Client: How can an antibody grip a site on the Pseudomonadota protein GlcG where greasy side chains lie among charged ones?

Target: MSDRNSVSDVYLRPQITLSAAKKIIAAALNAAKESNLSLSVAVVDAAGDLTAFERSDRASGVTIDVALAKARTAARLQAPSKLFEDFINSGLNSFLATPGVTPLQGGVPVVVDGQVIGAVGVSGASGEEDNAIATRAAAAL

Starting antibody: VH: EVQLVESGGGLVQPGGSLRLSCAASGFTFNGLSMTWVRQAPGKGLEWVSVIFLFGVTAYADSVKGRFTISRHNSKNTLFLQMNSLRAEDTAVYYCAREFGTGRNVVWGQGTTVTVSS VL: DIQMTQSPSSLSASVGDRVTITCRASQSYDKDVNWYQQKPGKAPKLLIFAASISQTGAPSRFSGSGSGTDFTLTISSLQPEDFATYYCQQDEYISNRTFGQGTKLEIK

In silico complex, binder last:
Amino acid sequence: MSDRNSVSDVYLRPQITLSAAKKIIAAALNAAKESNLSLSVAVVDAAGDLTAFERSDRASGVTIDVALAKARTAARLQAPSKLFEDFINSGLNSFLATPGVTPLQGGVPVVVDGQVIGAVGVSGASGEEDNAIATRAAAAL
Amino acid sequence: EVQLVESGGGLVQPGGSLRLSCAASGFTFNGLSMTWVRQAPGKGLEWVSVIFLFGVTAYADSVKGRFTISRHNSKNTLFLQMNSLRAEDTAVYYCAREFGTGRNVVWGQGTTVTVSS
Amino acid sequence: DIQMTQSPSSLSASVGDRVTITCRASQSYDKDVNWYQQKPGKAPKLLIFAASISQTGAPSRFSGSGSGTDFTLTISSLQPEDFATYYCQQDEYISNRTFGQGTKLEIK
Repeated sequence: MSDRNSVSDVYLRPQITLSAAKKIIAAALNAAKESNLSLSVAVVDAAGDLTAFERSDRASGVTIDVALAKARTAARLQAPSKLFEDFINSGLNSFLATPGVTPLQGGVPVVVDGQVIGAVGVSGASGEEDNAIATRAAAAL
Repeated sequence: EVQLVESGGGLVQPGGSLRLSCAASGFTFNGLSMTWVRQAPGKGLEWVSVIFLFGVTAYADSVKGRFTISRHNSKNTLFLQMNSLRAEDTAVYYCAREFGTGRNVVWGQGTTVTVSS
Repeated sequence: DIQMTQSPSSLSASVGDRVTITCRASQSYDKDVNWYQQKPGKAPKLLIFAASISQTGAPSRFSGSGSGTDFTLTISSLQPEDFATYYCQQDEYISNRTFGQGTKLEIK
């Protein structure tokens, strides 16, 4: 253990595992089947780097990049991507210029013990459906 | 491990001012969504204010124009500046970290504000 | 603003009982409803978010349901530690975080 009175050059943070990411994707795709939806689902780690991805056979190709972008946004914000959608829809249009943020709902951080360990992004249905599925999947652990 | 600790409560006369602090440990909440919620003696919970990423804020109508939520860049600390205090502002004030709209997962234990002559 | 009205305002029950608390929004909305438990002298604790999703660490006997204007918190088999006050909360937009008035659950 490092000395608690010194500033360390390194800090520790929890990161999602592949096993957890697969559980999240399974929860999302099962929810999608219940509603007869075809989706792309991306799970990224806390840095926003892709950990796992699955796409339903009928999900369009655009959903691939959009699901990843929603997941990255949620990881980097440490908040749902819906936050920025709500900012912009409430009239705060300058937030459109935020680099590296996709302001579309459907990205949700995965939170364990009060810390963000990664995020899930869902694309292929309405924004509300994507966000509901992502919210449910982020809680699957 | 993740904790929020409020401070700065006390007795103040009507019309006075008070500044509450909420210190975070176990995480850095710079830029994260943070909320103040209060509870008057014997009453229910009342939302007071929220601060989001990039300084976007919102306030309950009962405090708008009198209270200001802010954060300190270097101290991992949330503030609530309360001006023009009234007897009805008497409450325990909690801070909380919000994950999405209204999802308050981590709460402090509260600090008591009493506004009386 | 949307007002959240809880029913009943207080409730007496015995250990082992099934308990249902309701929350009604003054207007239909398609936003999150969260449920909190608060014991005397303690901070609130989140139990349910997004109407029906259990917060990590919440006992499995707590469940949430509902949509539109009517939302329900159910305790399937009441335990001694469940005697507390329960609050629903809505957040329709970035500026609305209205709580219900609370439901006090007491031992019979």

Consultant: In principle, by covering the greasy surface while leaving the charges water or polar partners. Every structure and binding outcome here is computed, not measured. H: and L: mark the antibody's heavy and light chains, each numbered sequentially; unprefixed residues are the target's.

Client: Judge the variant with G to D at H:55 and F to D at H:99: does predicted binding drop?

Consultant: No, it holds steady. H:55 makes no lasting contact either way. H:F99, in CDR-H3, rests against V111 and aspartate lets go, so that contact seems dispensable. Neither swap is kept.

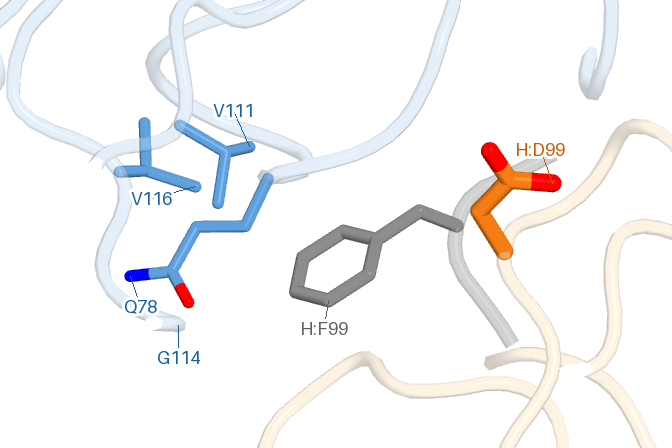
F to D at H:99 near V111, with old side chains gray, new ones orange and target residues blue. Each close-up shows one of several predicted models, with close polar atoms joined by dashes; some don't hold up in repeat predictions, and the text doesn't count them.

Client: Up, down or flat: how do A to S at L:50 and E to K at L:92 affect predicted binding?

Consultant: Up, making this the best design so far. L:50 still grazes T135, while L:92 in CDR-L3, previously unengaged, gains a backbone hydrogen bond with K82. The pose also shifts, so credit is uncertain.

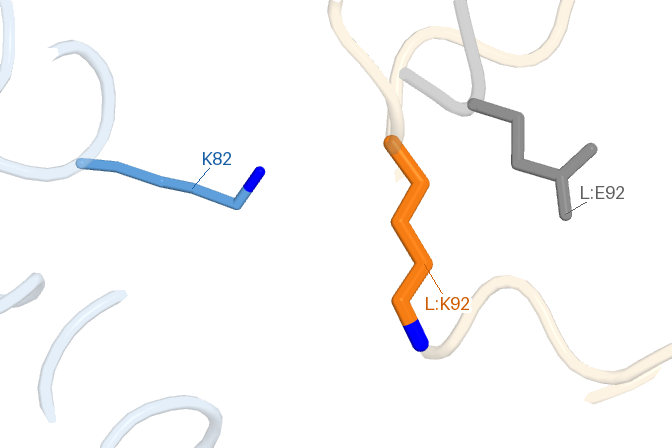
E to K at L:92, beside K82.

Client: Do V to I at H:56 and I to Q at L:94 help or hurt?

Consultant: They hurt the prediction badly. H:56 keeps F87, L92 and F95, but L:94 trades packing against D86 and F87 for a hydrogen bond to D86, and the pose moves. Lost nonpolar cover may be the cost.

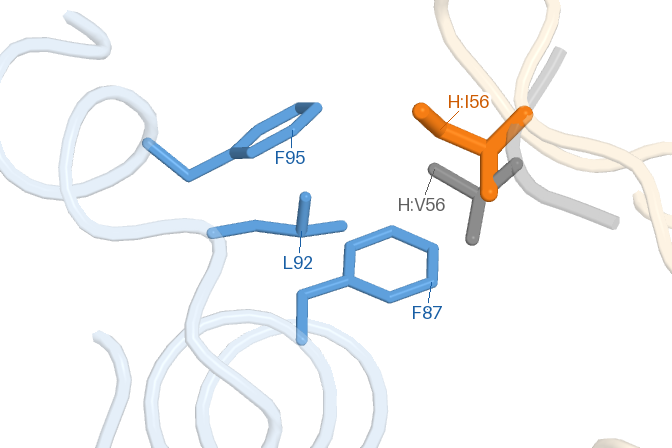
V to I at H:56, with F87, L92 and F95.

Client: Take G to L at H:100, D to S at L:30, D to Y at L:32 and I to Y at L:94. Does predicted binding drop?

Consultant: No, it climbs, and all four carry forward. H:L100 covers P80 and P109, where glycine only brushed P80. L:Y32 lies against K82 and E128 and hydrogen-bonds to Q105. L:Y94 keeps D86 and F87 and adds a hydrogen bond to S90. L:S30 removes a negative charge beside E128, which now forms a salt bridge with L:K92. Better packing and less repulsion may both contribute.

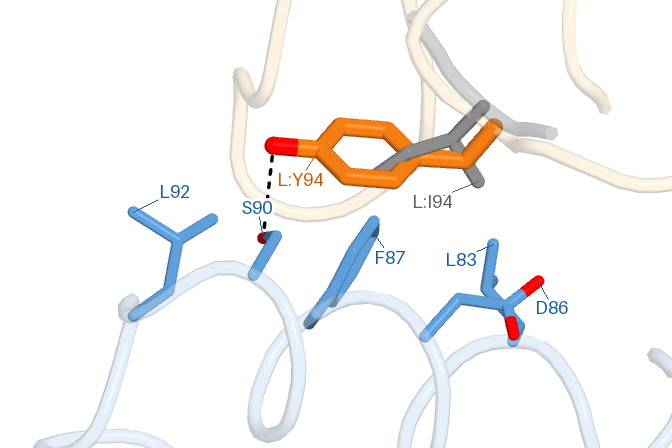
I to Y at L:94, with D86, F87 and S90.

Client: Up, down or flat for I to Y at L:53 with K to R at L:92?

Consultant: Sharply down in the prediction. L:53, in CDR-L2, keeps R136 but loses T135. Arginine preserves the salt bridge yet brings its positive charge near K82. Either could be responsible.

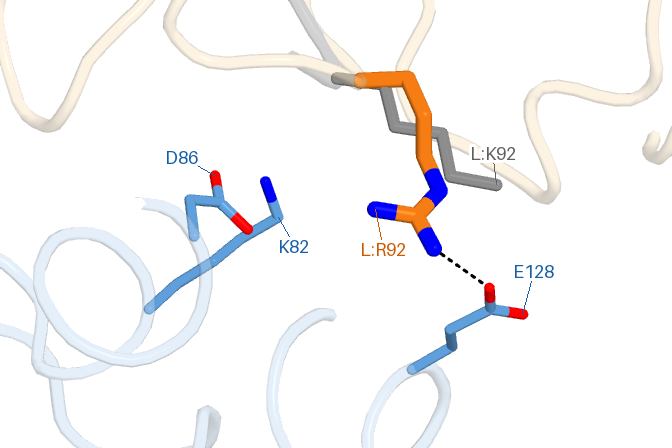
K to R at L:92, with K82 and E128.

Client: Do K to T at L:31 and S to L at L:95 help or hurt?

Consultant: They help, giving the best predicted design so far. L:31 eases off A132, while leucine reaches D86 and F87, which serine did not. L:Y94 gives up F87 and its S90 hydrogen bond for K82, L83 and a backbone hydrogen bond with D86. Fuller cover of this helix plausibly matters.

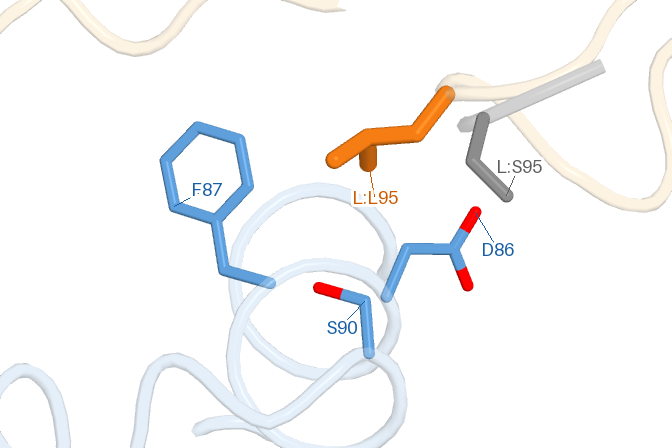
S to L at L:95, with D86 and F87.

Client: Judge T to P at H:101 with V to L at L:33: does predicted binding fall?

Consultant: No, it stays about level. Proline exchanges several glancing contacts for a firmer one with P80, and L:33 stays off the target. Neither is adopted.

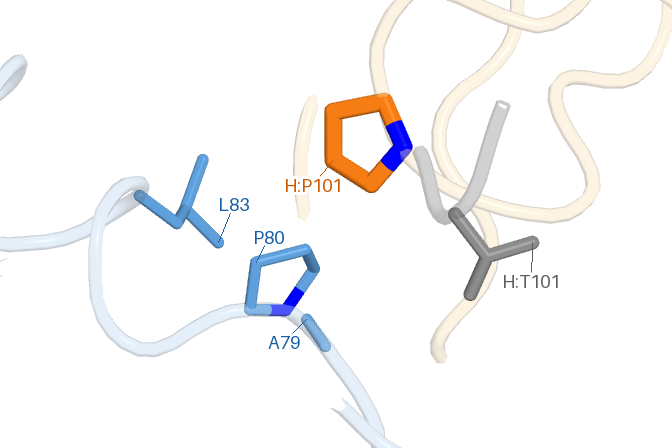
T to P at H:101 near P80, with the old binder laid onto the new pose.

Client: Which way does the prediction move for L to G at H:100 with D to Y at L:91?

Consultant: Far down. Glycine cannot cover P80 and L83 as leucine does. L:91 only skims K82 either way, but L:Y94 loses its hold on K82, L83 and D86, so the damage may be shared.

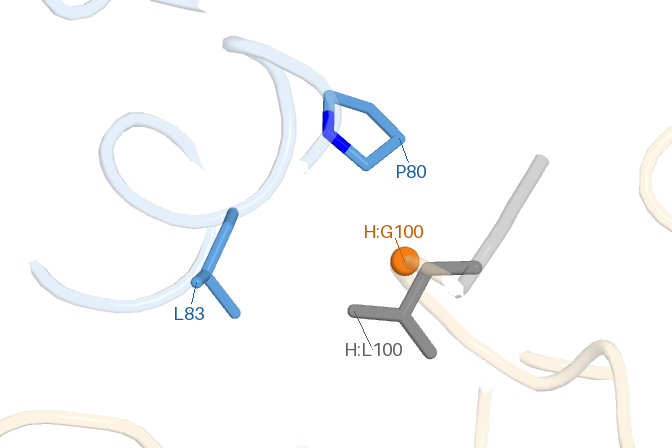
L to G at H:100, with P80 and L83.

Client: Do R to W at H:103 and Y to N at L:94 help or hurt?

Consultant: They hurt predicted binding. H:103 moves from A139 to T135. The smaller asparagine leaves K82, L83 and D86 and just reaches S90, while L:K92 loses its backbone hydrogen bond. The missing ring is a plausible cause.

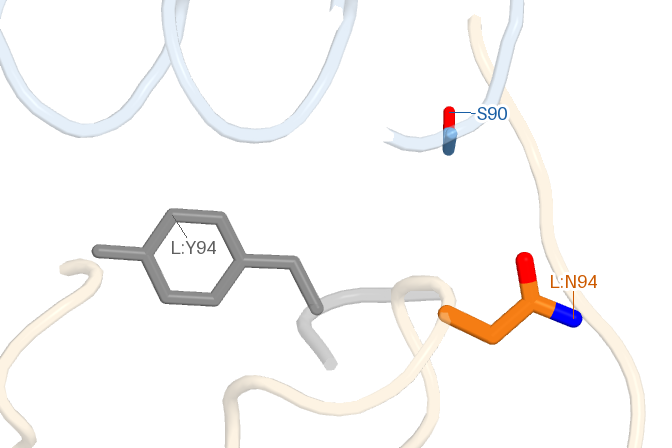
Y to N at L:94 near S90, with the old binder laid onto the new pose.

Client: With S to N at L:30 and Y to R at L:93, does predicted binding drop?

Consultant: Yes, steeply. L:30 still meets E128, and L:93 still brushes K82 and D86. L:L95 loses D86, but the contacts hardly explain so large a fall.

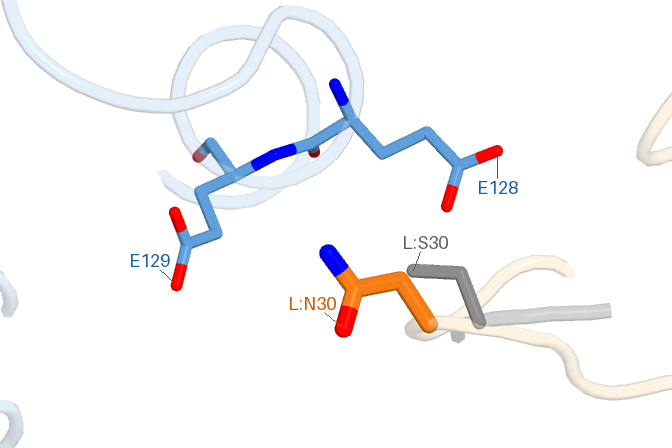
S to N at L:30, with E128 and E129.

Client: Up, down or flat for F to S at H:52 with S to M at L:30?

Consultant: Far down, and the prediction cannot place the antibody reliably, so new contacts are unknown. Serine removes a CDR-H2 ring that covered L83 and F87, and methionine might crowd E128; both explanations are guesses.

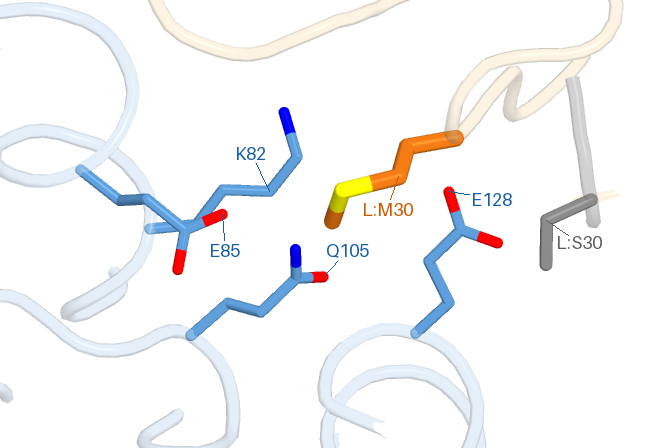
S to M at L:30 near E128, with the variant laid onto the earlier design's pose.

Client: Does I to Y at L:53 help or hurt alongside Y to W at L:94?

Consultant: The pair hurts the prediction greatly. L:Y53 again loses T135. Tryptophan retains only a light touch on D86, and L:L95 comes away from D86 and F87. The larger ring may fit poorly here.

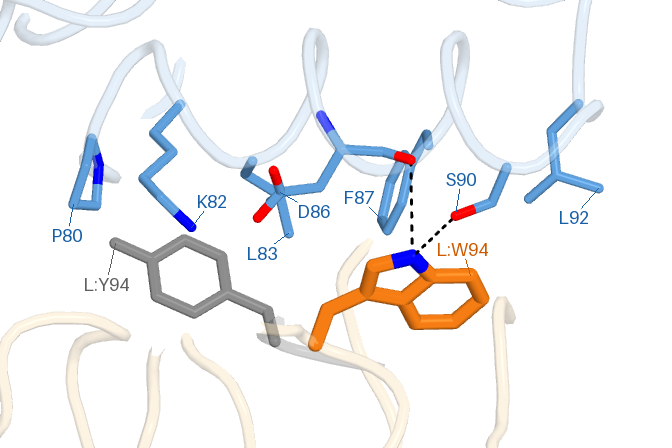
Y to W at L:94, with K82, L83, D86 and F87.

Client: Judge N to G at H:30, F to D at H:99, S to A at L:50 and R to L at L:97. Does predicted binding drop?

Consultant: No, it holds, and the best design so far stands. H:99 gives up packing against V111, G114 and V116 for faint contacts, while H:G30 gains a backbone hydrogen bond with Q78, perhaps compensating. L:50 still grazes T135, and L:97 stays clear.

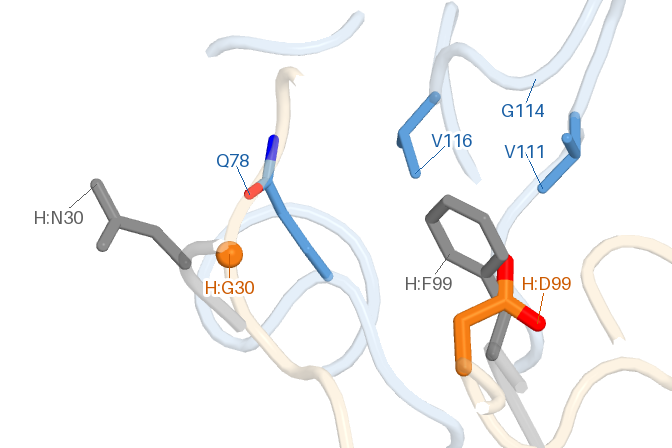
F to D at H:99 and N to G at H:30, with Q78, V111, G114 and V116.

Client: Up, down or flat for F to Y at H:99 with I to Q at L:53?

Consultant: Predicted down. Tyrosine keeps V111 but loses G114 and V116; glutamine keeps R136 but loses T135. Since H:99 tolerates aspartate in other variants, I suspect L:53.

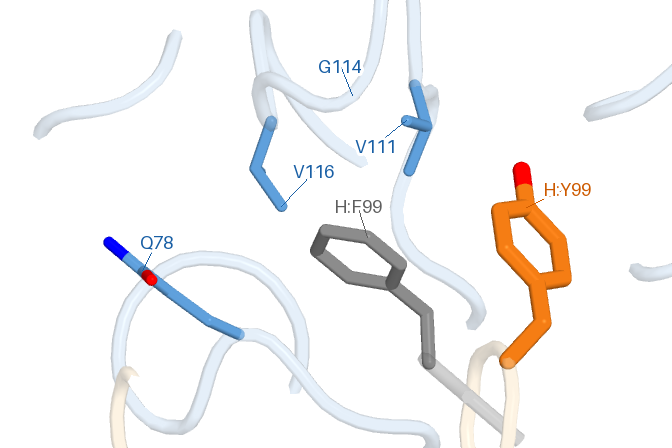
F to Y at H:99, with V111, G114 and V116.

Client: Do F to D at H:99 and D to Y at L:91 help or hurt?

Consultant: They hurt predicted binding heavily. H:D99 leaves the target. L:Y91 gains a backbone hydrogen bond with K82, but L:Y94 again loses K82 and its bond to D86. That recurrence points toward L:Y91 disturbing the loop.

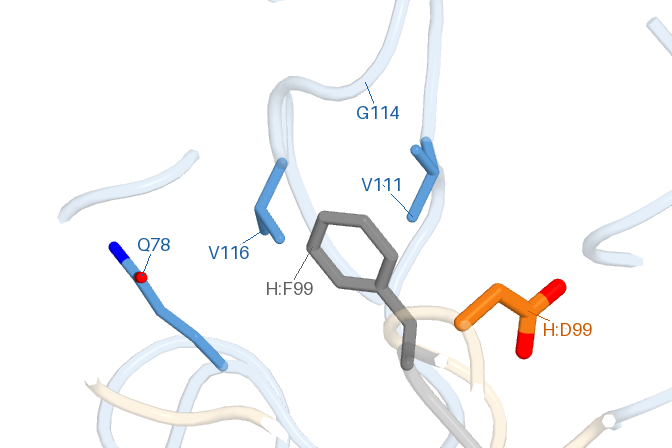
F to D at H:99, with V111, G114 and V116.

Client: With S to T at L:50 and L to I at L:95, does predicted binding drop?

Consultant: Yes, a long way. L:50 still skims T135, while isoleucine sits against S90 instead of D86 and F87. Branching closer to the backbone may suit this spot poorly.

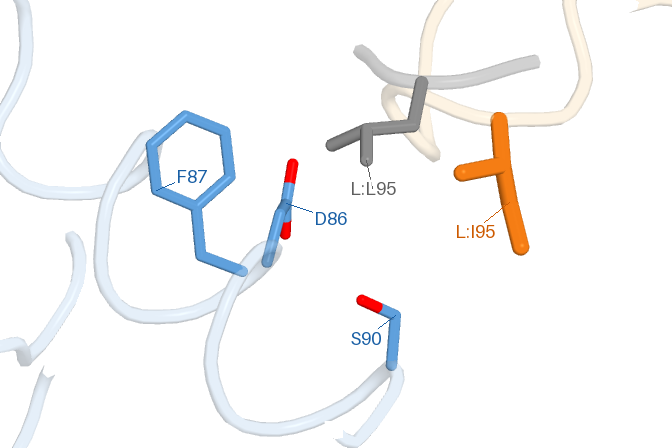
L to I at L:95, with D86, F87 and S90.

Client: Which design comes out best overall?

Consultant: The one carrying H:L100, L:S30, L:T31, L:Y32, L:S50, L:K92, L:Y94 and L:L95. Its predicted binding is far better than the start's, with a confidently modelled interface.

Final antibody: VH: EVQLVESGGGLVQPGGSLRLSCAASGFTFNGLSMTWVRQAPGKGLEWVSVIFLFGVTAYADSVKGRFTISRHNSKNTLFLQMNSLRAEDTAVYYCAREFLTGRNVVWGQGTTVTVSS VL: DIQMTQSPSSLSASVGDRVTITCRASQSYSTYVNWYQQKPGKAPKLLIFSASISQTGAPSRFSGSGSGTDFTLTISSLQPEDFATYYCQQDKYYLNRTFGQGTKLEIK

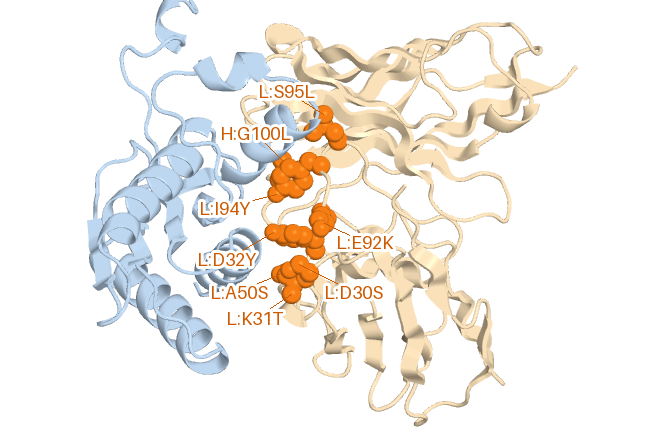
The final complex, with the target pale blue, the binder pale orange and side chains that differ from the start as orange spheres.

Client: So what does this target want?

Consultant: The predictions favor nonpolar cover over P80, L83, F84, F87, L92 and F95, supplied by H:F52, H:L53, H:F54, H:V56, H:L100 and L:L95. Around K82, D86 and E128, they favor tyrosines at L:32 and L:94, lysine at L:92 and a small neutral residue at L:30. Isoleucine at L:53 suits T135 and R136, while H:99 appears tolerant.

They argue against stripping bulk from H:52 or H:100, tyrosine at L:91, tyrosine or glutamine at L:53, and glutamine, asparagine or tryptophan at L:94. Even L to I at L:95 deserves caution. Because every variant combines swaps, each single-position preference remains an inference.